# Substitutions in a minibinder against Cys-tRNA(Pro)/Cys-tRNA(Cys) deacylase

The target deacylase had the sequence: MAQGKGKTNAMRILDNNKINYTTHSYENNDGKIDGVAVAHKIEKDVNQVFKTLVTQGHSKEFYVFVIPVAEELDMKKASKIAGEKNIEMIHVKDINKVTGYIRGGCSPLGMKKIFKTFIQENALLFDTIVFSGGKIGSQIEMNPNDLKKAIECSFVDIIKTN

The starting 79-residue minibinder had the sequence: MIKKEEDLTEEEKKEAQEKFEDIIFYMEQTQIPYKKREEFYKMSYEEKMKFVKILEKTPEKDYIKVIKKILDEAEKKRQ

Predicted starting complex, target first:
């Protein structure tokens, strides 16, 4: 298969850890690239597709939050889980400097440093979840429990409720 | 001056698309709700380019406020 062309750092980490995954490709020629649009394009349950949010705490430490694409991070829950007085989303212009990814391709896997990562516990309701493969147009699908093999993560309640 | 979509070269189309993508990712990263972000997709090319030009002249500290205002105004025009 010619699919090995264009492997991202996230995919290489999964390969190196011998973690099973599949990939999905989608077209971005219509400009609809937010996570909900992506879920529809790859025909996955919106609740099964996750977005990666990078934050900085009062301590200046960075924290990664992985939540369903249609949900919002609860900043109070997030700061409490991280052990911070408060947290802020980092600016988009800083994503590359902090993570090594270009905008729109931020994956929880393969950032240039290991950051504490918190994943919405709903991920464990699925055999697999979907998230960015490290570039626009590419998604990774894998067992959420296997993420612990590759990153420092825990499954927690961090989304806003109704 | 904003060119009409029909007059764009392929390179200009690609540049515009990248700017629209930057706005979409910024809105997602800054927790603007999906219902509000969705309004951006309903905008015409010219409305989207006006959005881009406004943000290019906006200090970053004011981006969230300005984005919400533009999205709210677009939503009101549609009602």
């Amino acid at each position: 298969m010619a699919q090995g062309k264009g492997k991202t750092n996230a995919m290489r980490i999964l390969d190196n850890n011998k973690i099973n995954y599949t990939t999905h490709s989608y077209e971005n020629n219509d400009g609809k690239i937010d996570g909900v649009a992506v879920a529809h394009k790859i025909e996955k349950d919106v609740n099964q597709v996750f977005k990666t949010l990078v934050t900085q705490g009062h301590s200046k430490e960075f924290y990664v939050f992985v939540i369903p694409v249609a949900e919002e991070l609860d900043m109070k829950k997030a700061s409490k889980i991280a052990g911070e007085k408060n947290i802020e989303m980092i600016h988009v212009k800083d994503i590359n400097k902090v993570t090594g990814y270009i905008r729109g391709g931020c994956s929880p896997l393969g950032m240039k440093k290991i950051f504490k990562t918190f994943i919405q516990e709903n991920a464990l309701l699925f055999d697999t979840i979907v998230f960015s493969g490290g570039k626009i147009g590419s998604q990774i699908e894998m067992n959420p429990n296997d993420l612990k093999k590759a990153i420092e993560c825990s499954f927690v309640d961090i989304i806003k409720t109704n | 001056m904003i060119k009409k979509e029909e007059d764009l070269t392929e390179e200009e189309k690609k540049e515009a698309q990248e700017k629209f993508e930057d706005i979409i990712f910024y809105m997602e990263q800054t927790q603007i709700p999906y219902k509000k972000r969705e309004e951006f997709y309903k905008m015409s090319y010219e409305e989207k380019m006006k959005f881009v030009k406004i943000l290019e002249k906006t200090p970053e500290k004011d981006y969230i406020k300005v984005i919400k205002k533009i999205l709210d105004e677009a939503e009101k025009k549609r009602q």

The site comprised the target's Asn28–Asp34 loop, a surface bearing Val92, Arg103 and Gly104, and a patch around Glu72, Leu73 and Met89. The binder met it mainly through helix 1, the following loop and helix 2. All structures and binding outcomes were computed, and none was measured. Each mutant was built on the current lead, the best design to that point, and compared with it. Residues below belong to the binder unless assigned to the target.

## Gln17Tyr + Glu21Met + Asp22Trp + Tyr26Ile

In helix 1, Gln17 grazed target Asn28, Glu21 and Asp22 formed salt bridges with target Arg103, and Tyr26 rested on target Val92. Once all four were replaced, the predicted interaction persisted essentially unaltered, and the starting design was retained. Met21 lay against target Ile33 and Ile136, and Trp22 against target Arg103, so nonpolar packing may have offset the lost salt bridges.

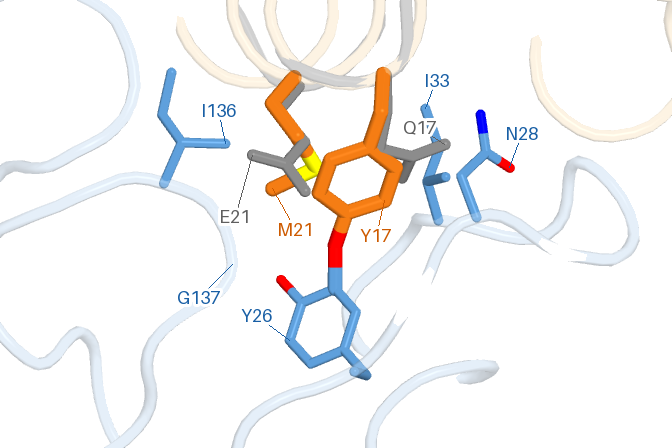
Gln17Tyr + Glu21Met near target Tyr26, Asn28, Ile33 and Ile136, with the old binder overlaid on the new pose (old side chains gray, new orange, target residues blue). Dashes in these pictures mark polar contacts in a single prediction; a bond that most other predictions lack is treated as absent in the text.

## Ile24Val + Tyr34His

Ile24 in helix 1 contacted target Ile33 and Asp34, while Tyr34 in helix 2 contacted target Asp34 and Val36. With these substitutions, affinity was expected to increase, and the mutant became the current lead. Val24 kept both contacts, and His34 hydrogen-bonded to target Asp34. Smaller side chains may fit this loop better, although their contributions were not separated.

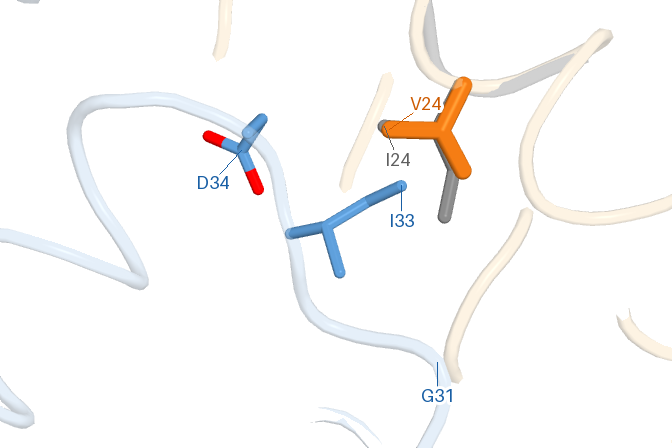
Ile24Val beside target Gly31, Ile33 and Asp34.

## Gln31Tyr + Pro33Lys

The loop residue Gln31 nestled among target Glu72, Leu73 and Met89, hydrogen-bonding to that leucine's backbone, whereas Pro33 only brushed target Glu72. The mutant was predicted to be affinity-lowering and was discarded. Tyr31 reached target Glu72 and Lys160 but lacked the backbone bond, suggesting that the patch suits a slender amide.

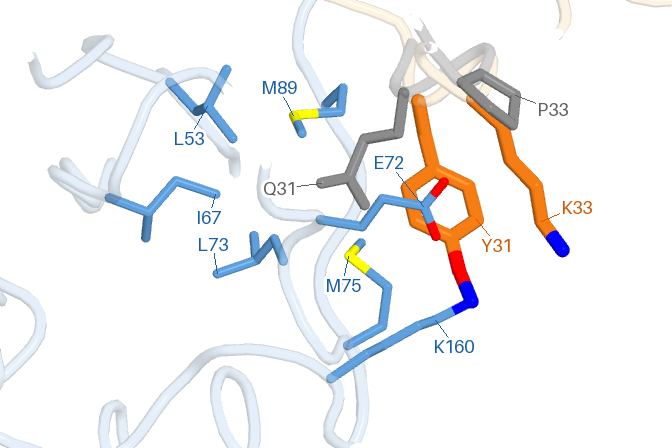
Gln31Tyr + Pro33Lys near target Glu72, Leu73, Met89 and Lys160.

## Phe25Tyr + Tyr41Trp

Phe25 in helix 1 covered target Val92, Arg103 and Gly104. Tyr41 in helix 2 hydrogen-bonded to the target's Asp34 side chain and Ile33–Asp34 backbone. In silico, the mutant's affinity declined sharply relative to the current lead, which was kept. No reliable pose emerged, but losing the Tyr41 hydroxyl or burying a new one at position 25 could have been responsible.

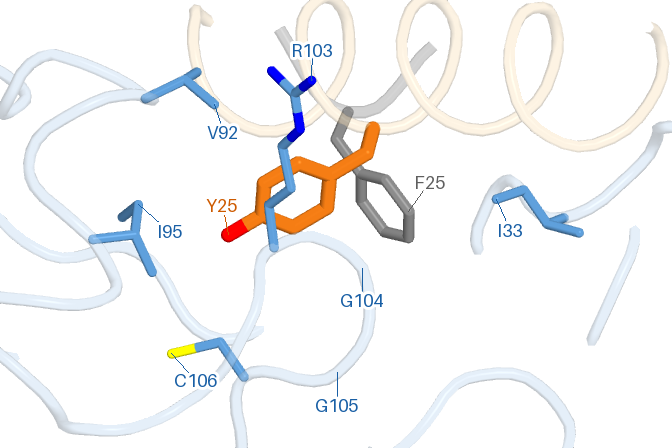
Phe25Tyr with target Ile33, Val92, Arg103 and Gly104.

## Glu21Lys + Tyr41Ile

Glu21 bonded to target Asn28 and Arg103, and Tyr41 held the target loop at Asp34. These substitutions were predicted to make a poorer binder and were dropped. The complex could not be modelled with confidence. Lysine might repel target Arg103, and an isoleucine side chain cannot replace tyrosine's hydrogen bonds.

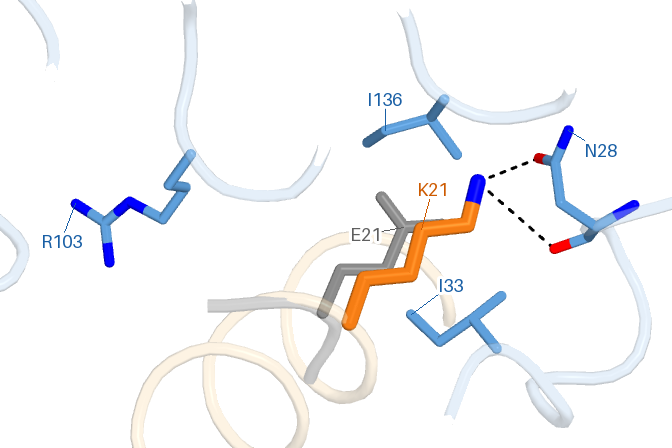
Glu21Lys with target Asn28, Ile33, Arg103 and Ile136.

## Phe25Leu + Gln29Val

Phe25 and Gln29 both touched target Val92 from helix 1, and Gln29 also bonded to the backbone of target Val54. With both replaced, the modelled interaction remained about as strong, leaving the current lead in place. Leu25 met target Ile33 and Gly104, while Val29 made only glancing contacts. Apparently neither the ring nor the amide was indispensable.

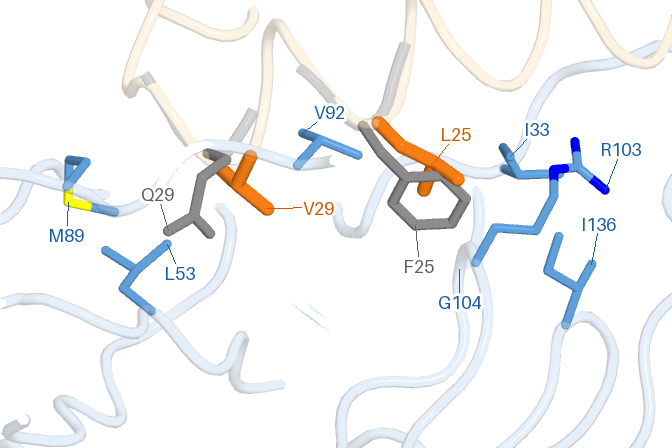
Phe25Leu + Gln29Val near target Ile33, Met89, Val92 and Gly104.

## Glu28Thr + Gln31Leu + Arg37Asp

Glu28 in helix 1 touched target Lys51 and bonded to the backbone of target Gly35. Gln31 bonded to target Leu73, and Arg37 in helix 2 paired with target Asp34. Affinity was expected to fall steeply with these substitutions, which were rejected. No dependable pose was obtained. Plausible causes were the removal of backbone hydrogen bonds and repulsion between Asp37 and target Asp34.

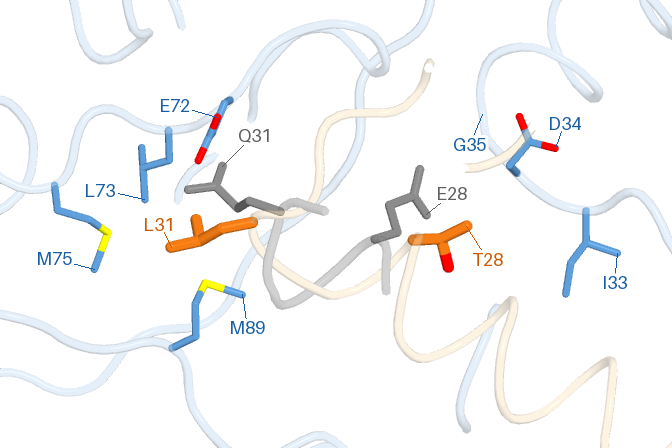
Glu28Thr + Gln31Leu with target Asp34, Gly35, Glu72 and Leu73.

## Thr30Phe

Thr30, at the end of helix 1, had no stable contact with the target. The mutant was computed to be affinity-enhancing and became the current lead. Phe30 leaned on target His91, and Glu18 gained a backbone hydrogen bond with target Arg103. The ring probably covered surface that threonine could not reach.

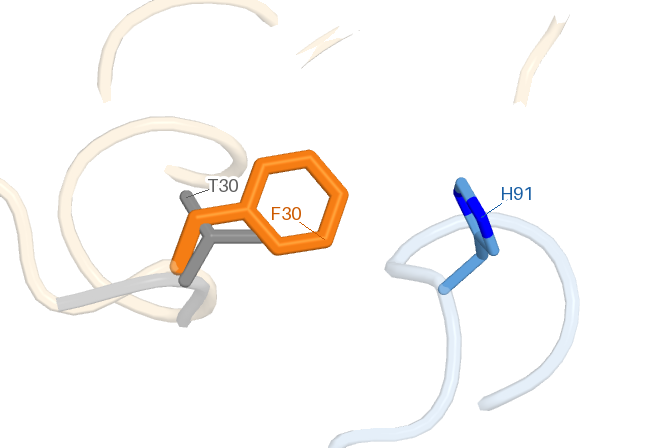
Thr30Phe beside target His91.

## Val24Ile + His34Tyr

This mutant restored two starting residues, replacing Val24, which touched target Ile33 and Asp34, and His34, which now touched only target Val36. Its computed affinity declined, so valine and histidine stayed. The larger residues kept those contacts and Tyr34 added target Asp34, but Gln17 lost its bond to target Asn28. Steric fit therefore seemed a likelier explanation than the earlier histidine hydrogen bond.

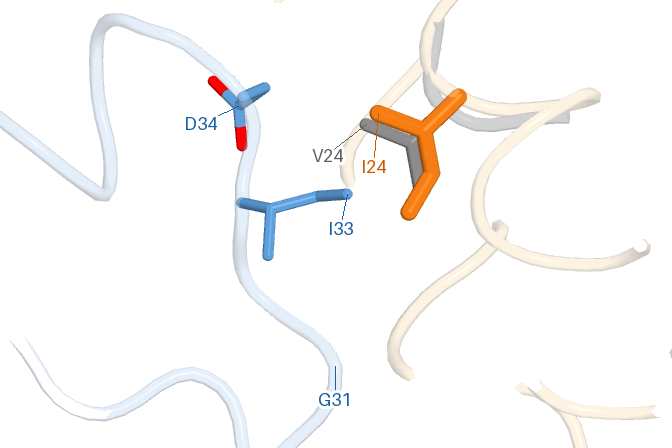
Val24Ile beside target Gly31, Ile33 and Asp34.

## Glu18Arg + Glu28Gln + Tyr41Met + Glu60Arg

Glu18, Glu28 and, in helix 4, Glu60 lay against target Arg103, Lys51 and Lys93, respectively, while Tyr41 bonded to target Asp34. The substitutions were predicted to leave a far poorer binder and were not kept. Its placement was uncertain, but removing three acids that faced basic residues, adding two arginines and losing the tyrosine hydroxyl could all have contributed.

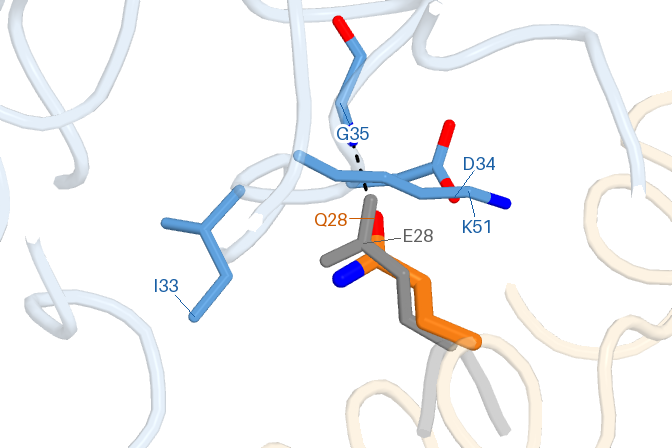
Glu28Gln with target Ile33, Asp34, Gly35 and Lys51.

## Gln17Leu

Gln17 hydrogen-bonded to the backbone of target Asn28. Once leucine was introduced, the predicted interaction held at about the same strength, and the current lead stood. Leu17 rested on target Asn29, apparently trading a peripheral hydrogen bond for packing of similar value.

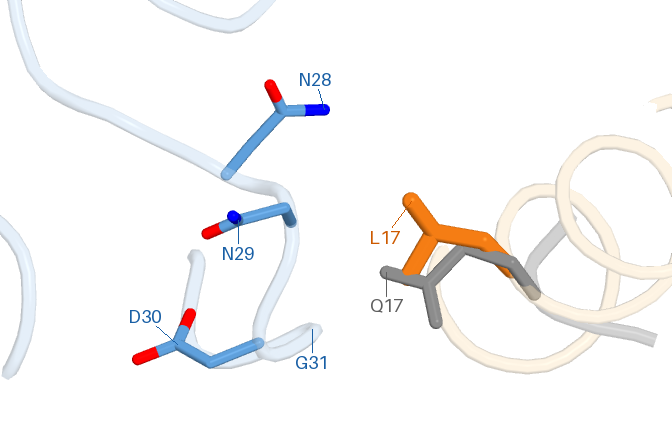
Gln17Leu near target Asn28, Asn29, Asp30 and Gly31.

## Gln17Leu + Glu21Tyr + Phe25Ile + Ile67Ala

Gln17 and Glu21 bonded to target Asn28, Glu21 and Phe25 both contacted target Ile33 and Arg103, and Ile67 in helix 4 had no lasting target contact. Affinity was expected to rise with this combination, and all four substitutions were carried forward. Tyr21 bonded to the backbone and side chain of target Asn28 and covered target Gly31, Ile33 and Ile136. Ile25 kept most of phenylalanine's contacts, and Glu18 gained a salt bridge to target Arg103. Fuller packing of the loop may have helped, but no single substitution could be credited.

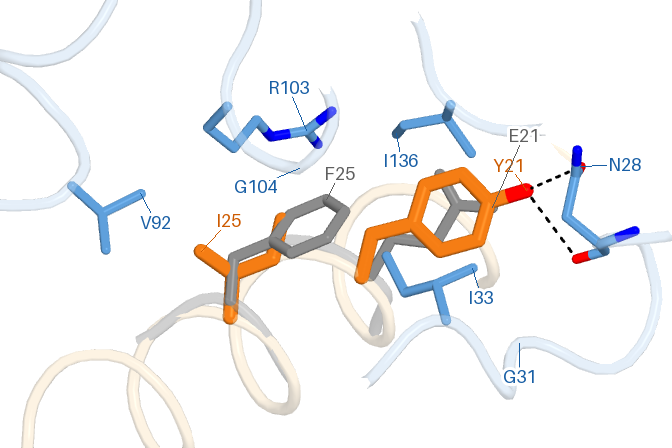
Glu21Tyr + Phe25Ile among target Asn28, Ile33, Val92, Arg103 and Ile136.

## Tyr21Ile + Ile64Val

Tyr21 spanned target Asn28, Gly31, Ile33 and Ile136, whereas Ile64 in helix 4 had no consistent target partner. In silico, the mutant's affinity was on par with the current lead, and it was not adopted. Ile21 touched only target Ile33, suggesting that the tyrosine's hydrogen bonds were dispensable.

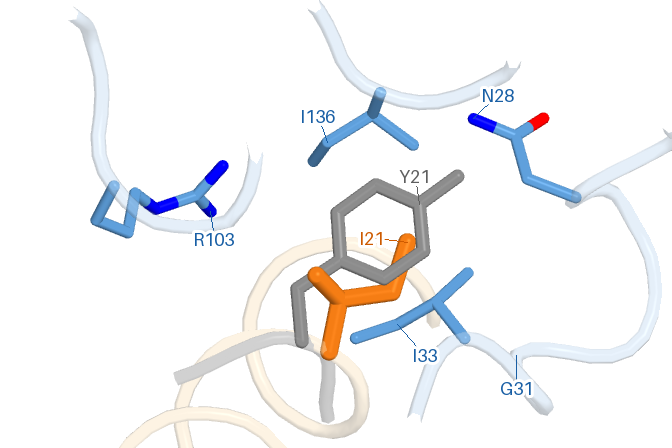
Tyr21Ile near target Asn28, Gly31, Ile33 and Ile136.

## Met1Gln + Lys50Glu + Tyr63Lys

Met1 at the amino terminus, Lys50 in helix 3 and Tyr63 in helix 4 all lacked persistent target contacts. Their replacement was predicted to give a better binder, which became the current lead. The new residues had no such contacts either, so the interface offered no explanation.

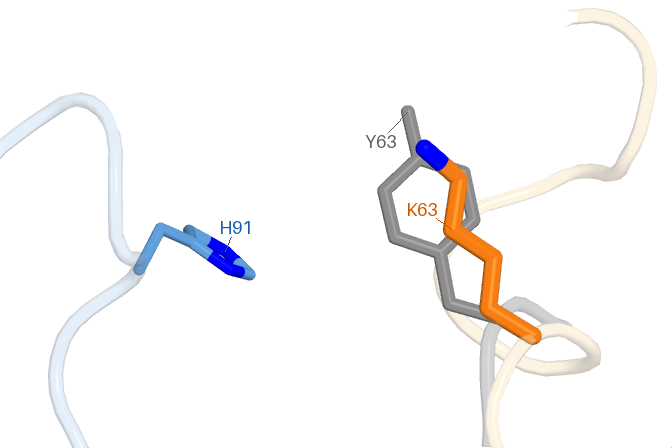
Tyr63Lys with target His91.

## Tyr21Ile + Arg37Ile + Lys48Arg + Phe51Leu

Tyr21 bonded to target Asn28 and Arg37 formed a salt bridge with target Asp34, while Lys48 and Phe51 in helix 3 lay outside the interface. With these substitutions, modelled binding was about unchanged, and the current lead was retained. Ile21 met target Ile33, and Ile37 met target Asp34. His34 and Tyr41 gained hydrogen bonds to that aspartate, perhaps compensating for the salt bridge.

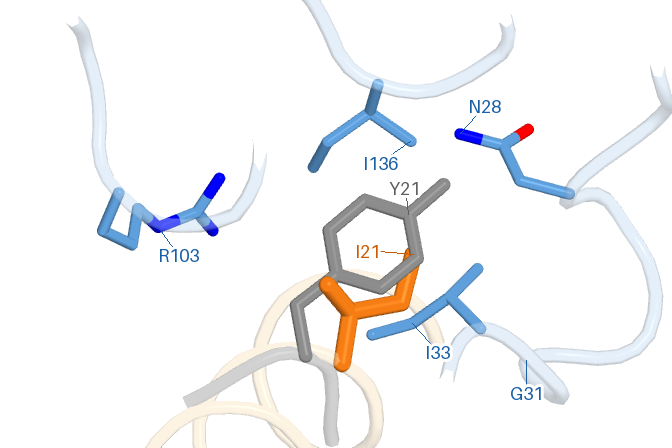
Tyr21Ile with target Asn28, Ile33, Arg103 and Ile136.

## Tyr26Phe + Ile64Val

Tyr26 now only skimmed target Val92, and Ile64 remained outside the interface. Affinity was expected to increase with this pair, and both substitutions entered the current lead. Phe26 was equally marginal and Val64 gained no target partner, leaving the improvement unexplained by direct contacts.

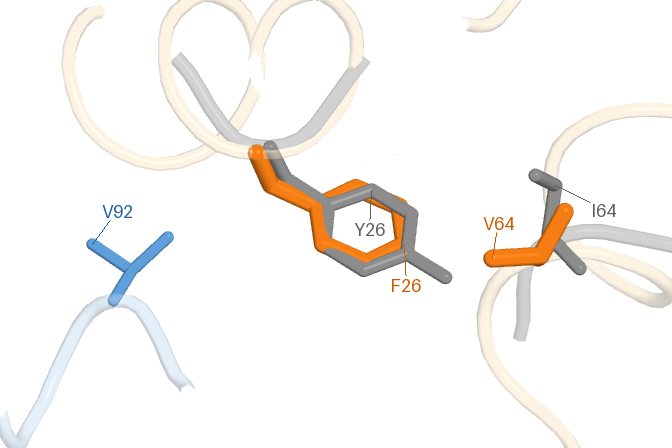
Tyr26Phe + Ile64Val with target Val92.

## Asp22Glu + Gln31Lys

Asp22 formed a salt bridge with target Arg103, and Gln31 still bonded to the backbone of target Leu73. The mutant was predicted to be strongly affinity-lowering and was discarded. Glu22 preserved the salt bridge, but Lys31 merely grazed target Glu72 and Met75, and Glu60 lost its hydrogen bond to target His91. Losing Gln31 was the likelier cause, though it was never changed alone.

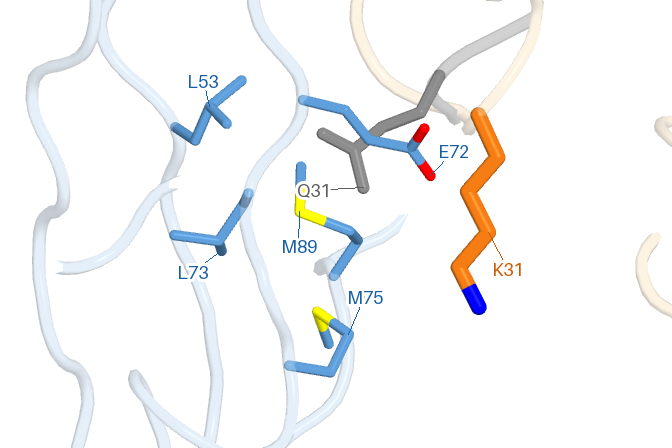
Gln31Lys near target Glu72, Leu73, Met75 and Met89.

## The final design and the target's preferences

The best design was the one completed by Tyr26Phe + Ile64Val. It had a confidently modelled interface and was predicted to bind far better than the start.

Its sequence was: QIKKEEDLTEEEKKEALEKFYDIVIFMEQFQIPHKKREEFYKMSYEEKMEFVKILEKTPEKDKVKVAKKILDEAEKKRQ

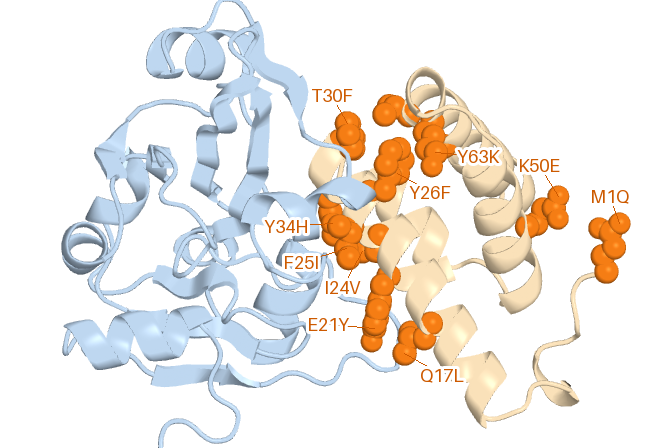
The final complex, with the target pale blue, the binder pale orange and side chains that differ from the start as orange spheres.

The predictions favored a largely nonpolar face on helix 1: tyrosine or isoleucine at position 21 against target Ile33, a hydrophobic residue such as isoleucine at 25 over target Val92 and Gly104, and phenylalanine at 30 beside target Met89 and His91. Only Thr30Phe was isolated as a gain. Around target Asp34, the compact Val24 and His34 were preferred as a pair, while positions 17 and 29 tolerated change.

The predictions also favored keeping polar anchors, particularly the Gln31 amide on the backbone of target Leu73 and the Tyr41 hydroxyl at target Asp34. Every mutant that replaced either fared worse, although each carried other substitutions. Acids at positions 18, 28 and 60 appeared to suit the basic target residues nearby. With the same caveat, the predictions argued against replacing Glu28, placing positive charges opposite target Arg103 or Lys93, and putting an acid at position 37 opposite target Asp34.